Client: The target is a DUF4440 domain-containing protein from unclassified Flavobacteriaceae.

Target sequence: MTKTLIISLFFLFQNLIYTQDTISLIDKDQIRSVLKKQETDWNKGDIDSFMKGYLNSNDLVFNGSKGPFYGFKSVKERYKNTYPTKNEMGKLKFEILKISGITKYVAYLVGKYILIYPENKDSGFFTLTFVKLNNEWLILSDHTSKSNNYK

Starting minibinder: SSEEERRKIKEEIKELKEALIALKALLRQKKRELKEVEENDGNEEIIEHLKYQIFVVERAISIIEKRIERLEKKL

Backbone model:
Amino acid sequence: MTKTLIISLFFLFQNLIYTQDTISLIDKDQIRSVLKKQETDWNKGDIDSFMKGYLNSNDLVFNGSKGPFYGFKSVKERYKNTYPTKNEMGKLKFEILKISGITKYVAYLVGKYILIYPENKDSGFFTLTFVKLNNEWLILSDHTSKSNNYK
Amino acid sequence: SSEEERRKIKEEIKELKEALIALKALLRQKKRELKEVEENDGNEEIIEHLKYQIFVVERAISIIEKRIERLEKKL
């Protein structure tokens, strides 16, 4: 009884500290799950499923080293043209550095990607803006920059 | 029930409107920051970063406004 009460109070205190952000711990876990699913789908060679993490809208933007791509169809085509086969896709790993709420319905995430190939690695940092629609977090904006400094 | 569904829709609209107020305030803040950096001969990389932030916030506002409109049609 007493140990259960102490554990419950400790858990409640931890949740209060963590929820000072505009989004909940559940929201952050849902956002992490979007990237985890994208990682899994990419590593299966499935760009169509990978793209389901992005908002299917003309308002979607991907801004990378070759400039911006506007809209879901354009971003999907960019991925398919850049990575036409599983060999070009490599093996993807994400590293999440920060998740923060802007409002209850808008959040951003800072992360690092690593693409592993047999003889080299590509890496870079990205900032994602997420929107919550129909109880689902989706990527509205993806700003990615390539880095050779994966050391 | 229809009454309970309507209540949930009205509550979501209220929360979305509160989010819009916060986003519009953020947009005004970012526009002020951009103007100040431009007026003080600021770094072009900072200017481009602020312009991108403004663009993304404007798109988020548009998406939420469209969501509110769709929800209001269900009432």

Consultant: None of these binders has been made or tested, so every structure and outcome is a prediction.

Client: What does the binder swap Arg67Tyr do?

Consultant: Arg67, on the second helix, rests against target Leu133 and hydrogen-bonds to Asn134. The swap is a predicted gain and becomes the incumbent. Tyrosine lies against both residues and bonds to the Asn134 backbone. A flat ring probably covers this patch better than a flexible, charged chain.

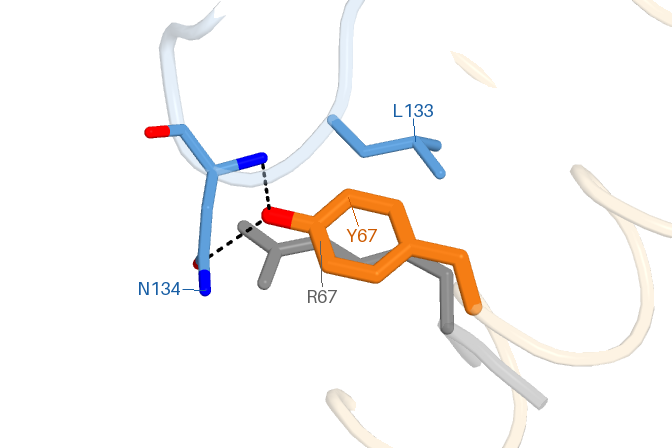
Arg67Tyr beside target Leu133 and Asn134, with the old side chain gray, the new one orange and target residues blue. The close-ups each come from a single predicted structure, whose polar contacts are dashed; only those that persist from model to model count as bonds in the text.

Client: How about Leu23Phe/Leu26Asp, on the first helix?

Consultant: Leu23 sits against target Thr103 and Val106, while Leu26 grazes Ile102. The predicted loss is large, and no reliable binding mode emerges. The ring may crowd the site, or the charge may be unwelcome near isoleucine, but the two effects cannot be separated.

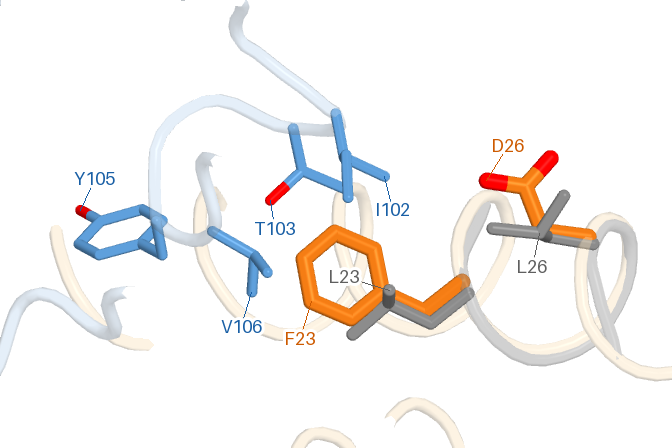
Leu23Phe/Leu26Asp laid onto the earlier pose, near target Ile102, Thr103 and Val106.

Client: And Arg59Asn?

Consultant: The binder's Arg59 forms a salt bridge with the target's Asp59, bonds to the backbone of Asn58 and Asp59, and touches Leu140. This brings a predicted loss, with the binder's placement uncertain. Asparagine presumably lacks the reach and charge to hold that acidic loop.

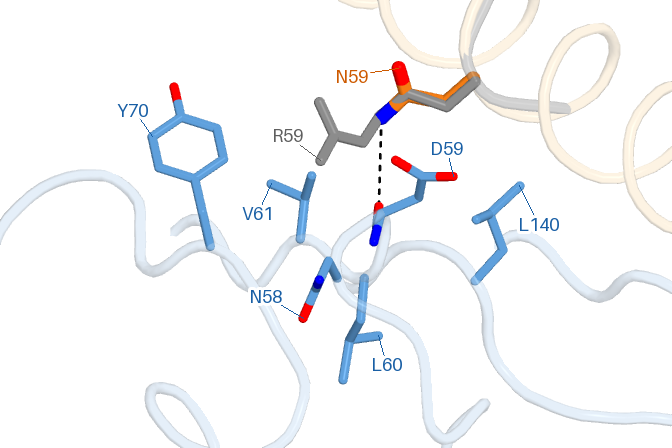
Arg59Asn near target Asn58, Asp59 and Leu140.

Client: What happens with Ala22Gln?

Consultant: Ala22 only brushes target Thr103. Here there is a predicted gain, so the swap is kept. Glutamine settles against Thr103, likely spanning a gap that alanine leaves open.

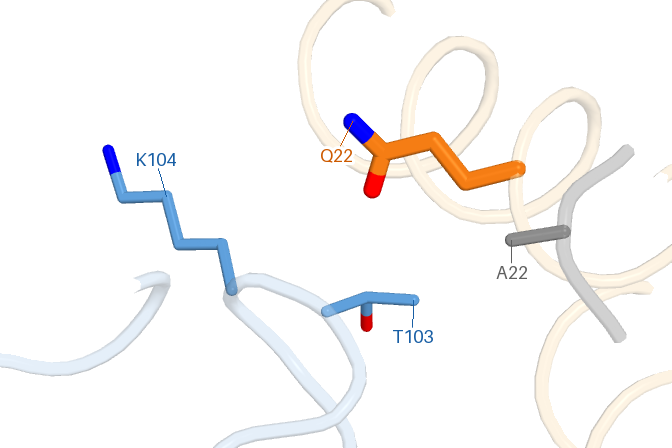
Ala22Gln beside target Thr103 and Lys104.

Client: What about Leu16Asn/Phe55Trp?

Consultant: Leu16 leans on target Tyr105, and Phe55 on target Val61 and Tyr70. Together the swaps give a large predicted loss and no trustworthy pose. Asparagine is polar and a poor helix former, while tryptophan may be too bulky here. Either could be responsible.

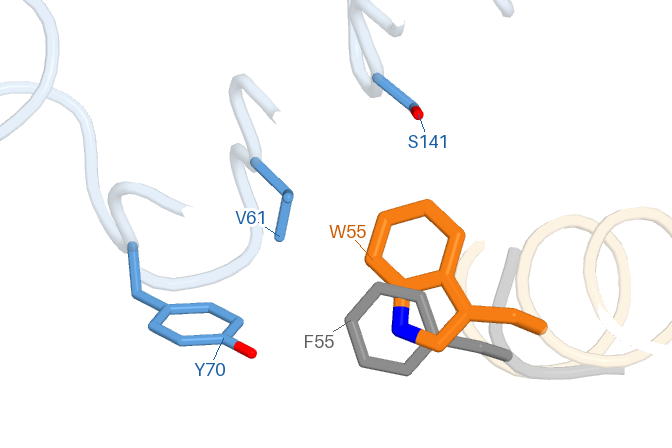
Phe55Trp near target Val61, Tyr70 and Ser141.

Client: How does Ile63Val fare?

Consultant: Ile63 nestles among target Leu55, Asp59, Leu133 and Leu140. A large predicted gain makes this variant the incumbent. Valine keeps the first three contacts and gives up Leu140. Isoleucine may fit awkwardly in that corner, though the contacts alone do not explain so big an effect.

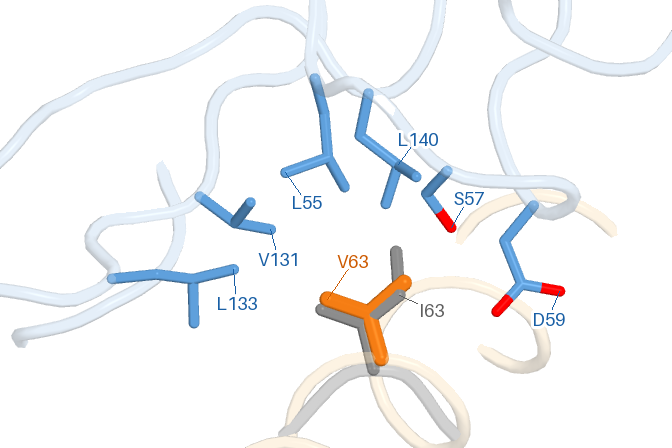
Ile63Val among target Leu55, Asp59, Leu133 and Leu140.

Client: And Leu16Ala/Ala19Ser?

Consultant: Both binder residues touch target Tyr105, and Ala19 also meets Thr103. The pair earns a predicted gain and is carried forward. Those contacts persist and Ser19 adds a hydrogen bond to Thr103, although binder Glu15 loses its bond to Tyr105. The new hydroxyl is a plausible contributor, but neither swap is isolated.

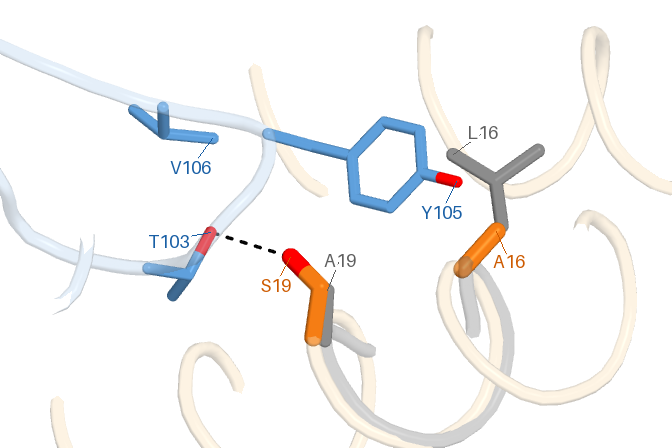
Leu16Ala/Ala19Ser beside target Thr103, Tyr105 and Val106.

Client: What does Lys66Arg do?

Consultant: Lys66 makes a salt bridge with target Asp59. The prediction is essentially unchanged, so lysine stays. Arginine makes the same bridge, while binder Ser62 loses its hydrogen bond to Asp59. Either positive side chain seems to serve.

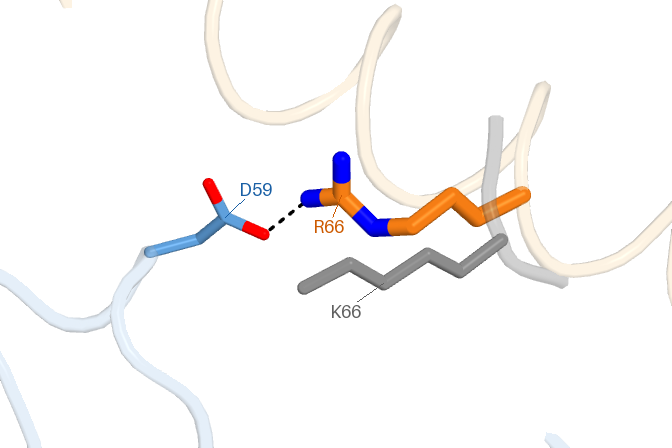
Lys66Arg beside target Asp59.

Client: What about Glu15Ser/Ser19Tyr/Gln22Trp/Tyr67Glu?

Consultant: Glu15 pairs with target Lys104 and touches Tyr105, Ser19 and Gln22 meet Thr103, and Tyr67 covers Leu133 and Asn134. The result is a large predicted loss, with the binder in a different pose. Tyr19 now lies against target Phe125, Phe126 and Ser145, bonding to Thr127 and the His143 backbone. Trp22 meets target Asn63, His143 and Ser145, Glu67 touches Leu97, and Ser15 makes only glancing contact. Two big rings may not fit beside Thr103, but the other swaps also remove established contacts.

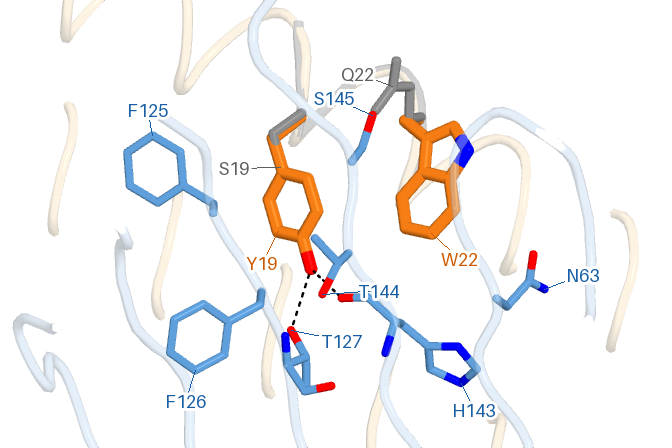
Ser19Tyr and Gln22Trp near target Asn63, Phe125, Thr127 and His143, with the old binder laid onto the new pose.

Client: And Gln29Asn?

Consultant: Gln29, on the first helix, has no lasting contact with the target. The variant is predicted to be neutral and is not kept. Asparagine finds no steady partner either, which probably explains the indifference.

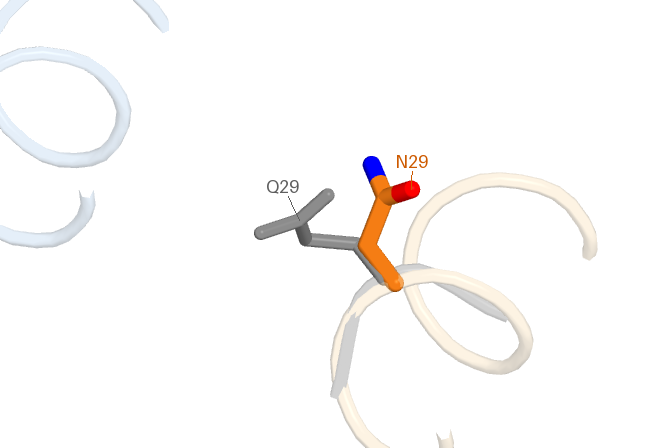
Gln29Asn, with the old binder laid onto the new pose and no target residue close enough to draw.

Client: How does Ser19Phe/Tyr52Thr/Arg59Val/Val63Tyr come out?

Consultant: Ser19 bonds to target Thr103, and Tyr52 bonds to Ser141 and touches His143. Arg59 holds target Asp59, and Val63 sits among Leu55, Asp59 and Leu133. A large predicted loss follows, without a dependable pose. Removing Arg59 is already costly alone, and rings replacing two small residues may add crowding, but the blame cannot be divided.

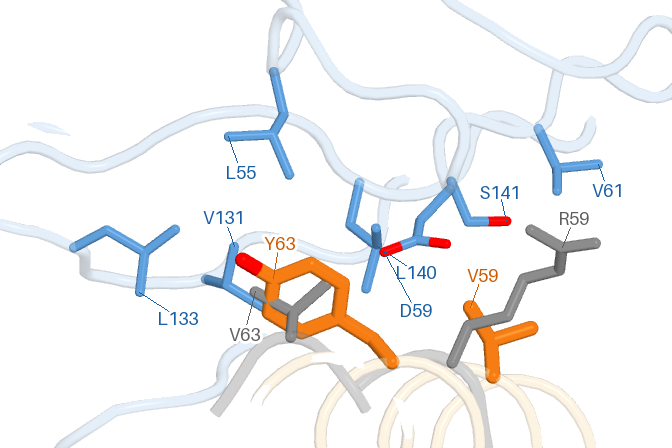
Arg59Val and Val63Tyr near target Leu55, Asp59, Leu133 and Leu140.

Client: What about Val63Gln?

Consultant: Valine contacts target Leu55, Asp59 and Leu133. The two designs are about level in the prediction, so valine remains. Glutamine keeps Leu55 and hydrogen-bonds to target Ser57 and Asp59, while binder Arg59 picks up Leu140 and Ile64 picks up Tyr105. Polar bonds apparently make up for lost hydrophobic contact, so this position need not be strictly small or greasy.

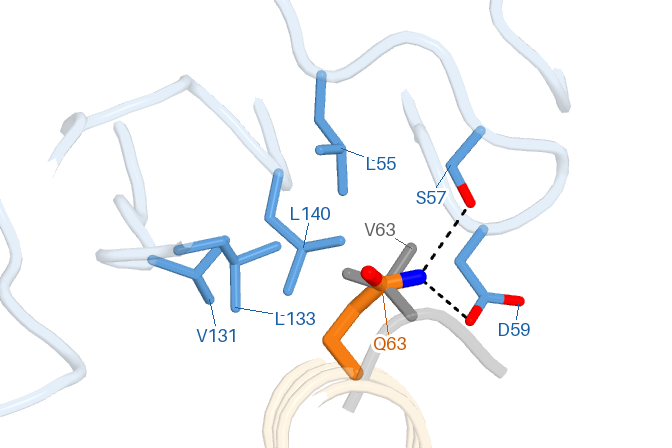
Val63Gln among target Leu55, Ser57, Asp59 and Leu133.

Client: And Ser19Thr/Gln22Asp/Arg59Ile/Lys66Leu?

Consultant: Ser19 and Gln22 engage target Thr103, while Arg59 and Lys66 both form salt bridges with target Asp59. This combination suffers a large predicted loss, and its placement is unresolved. Stripping both positive partners from Asp59 is a likely cause, though the first-helix swaps may contribute.

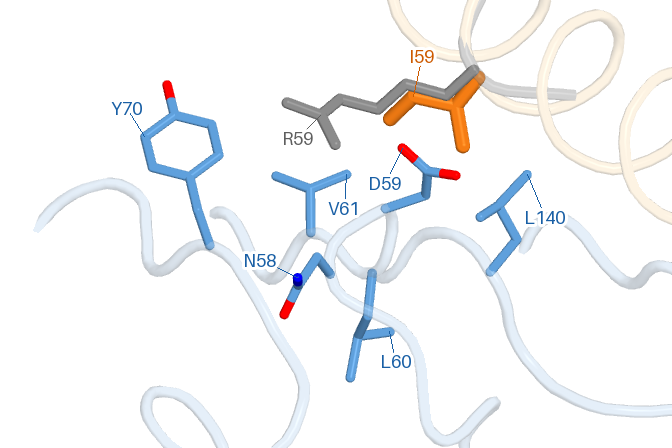
Arg59Ile laid onto the earlier pose, near target Asn58, Asp59 and Leu140.

Client: What does Tyr67Phe do?

Consultant: Tyr67 covers target Leu133 and Asn134 and bonds to the latter's backbone. No real change is predicted, and tyrosine stays. Phenylalanine loses the bond but touches both residues, plus target Tyr105. That suggests the ring matters more than its hydroxyl.

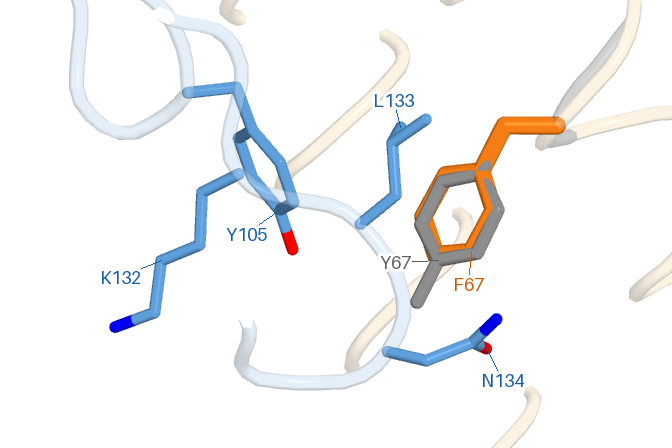
Tyr67Phe beside target Tyr105, Leu133 and Asn134.

Client: How about Leu23Ile?

Consultant: Leu23 rests on target Thr103 and Val106. The swap is a predicted loss, so the incumbent stands. Isoleucine touches the same pair, while binder Arg59 gains target Val61 and binder Ser62 loses its bond to Asp59. Branching nearer the backbone may shift the helices a little, but the contacts give no clear explanation.

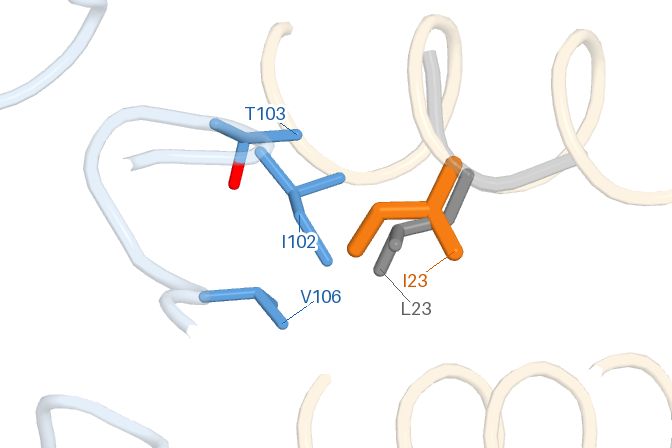
Leu23Ile beside target Ile102, Thr103 and Val106.

Client: And Glu33Gln/Asn40Glu/Tyr52Trp/Phe55Met?

Consultant: Glu33 and Asn40 have no steady target partners. Tyr52 bonds to target Ser141 and touches His143, and Phe55 lies on Val61 and Tyr70. The prediction shows a gain, and all four swaps join the incumbent. Trp52 gives up the bond but spreads across target Val61, Asn63 and His143. Met55 only skims Val61 and Tyr70, binder Arg59 gains Val61 and Leu140, and positions 33 and 40 stay clear. The broader ring may suit these target strands, with methionine making room, but no single swap can be credited.

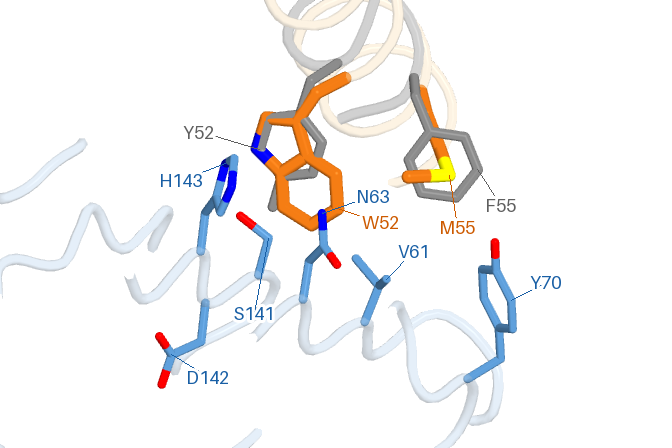
Tyr52Trp and Phe55Met near target Val61, Asn63, Tyr70 and His143.

Client: What about Ala16Leu?

Consultant: Ala16 touches target Tyr105. The predicted outcome is a tie, so alanine is retained. Leucine touches the same ring, binder Glu15 regains its bond to it, and binder Ser19 loses contact with it. Trp52 also picks up target Ser141 and Asp142. Either size seems acceptable, hinting that Ser19 mattered more in the earlier pair.

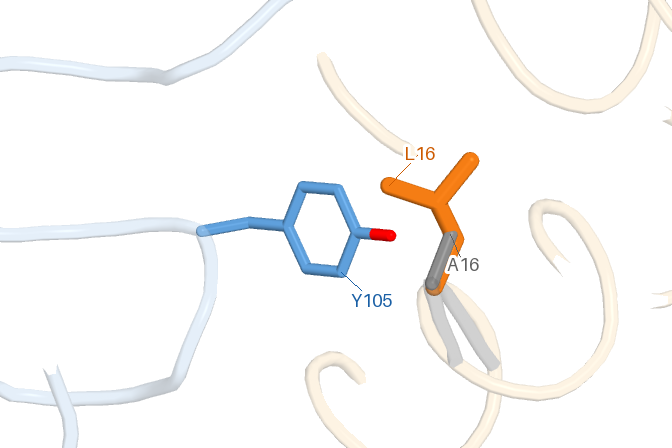
Ala16Leu beside target Tyr105.

Client: Which design is best overall?

Consultant: The incumbent, carrying Leu16Ala/Ala19Ser/Ala22Gln/Glu33Gln/Asn40Glu/Tyr52Trp/Phe55Met/Ile63Val/Arg67Tyr. It is a large predicted gain over the start, with a confidently modelled interface.

Final sequence: SSEEERRKIKEEIKEAKESLIQLKALLRQKKRQLKEVEEEDGNEEIIEHLKWQIMVVERAISVIEKYIERLEKKL

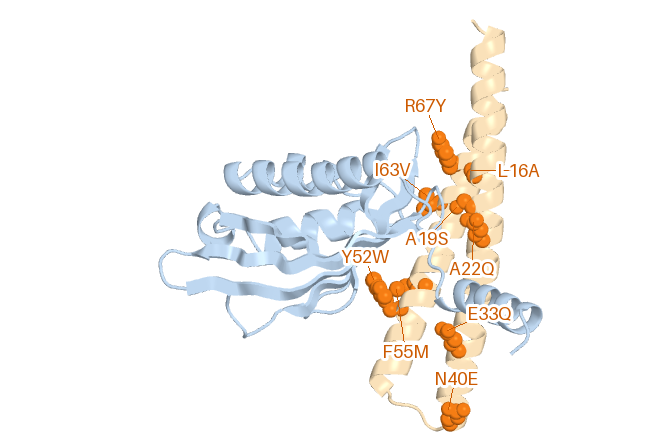
The final complex, with the target pale blue, the binder pale orange and side chains that differ from the start as orange spheres.

Client: So what does this target want from a binder?

Consultant: On the second helix, the predictions favor positive charge facing target Asp59: arginine at binder position 59 and lysine or arginine at 66, with Ser62 adding a hydrogen bond. Position 63 does better with valine or glutamine than with isoleucine, and 67 suits an aromatic ring over target Leu133 and Asn134. Trp52, favored in a set that includes Met55, covers the target strands, while Val56 meets target Thr129 and Ser141.

On the first helix, they favor Ser19 and Gln22 against target Thr103, and Leu23 against Thr103 and Val106. Alanine or leucine at 16 serves beside target Tyr105, and binder Glu15 pairs with Lys104.

They argue against replacing Arg59 or putting isoleucine at 23. Bulky rings at 19, 22, 23 and 63, and tryptophan at 55, also look risky, though that evidence comes only from combined swaps.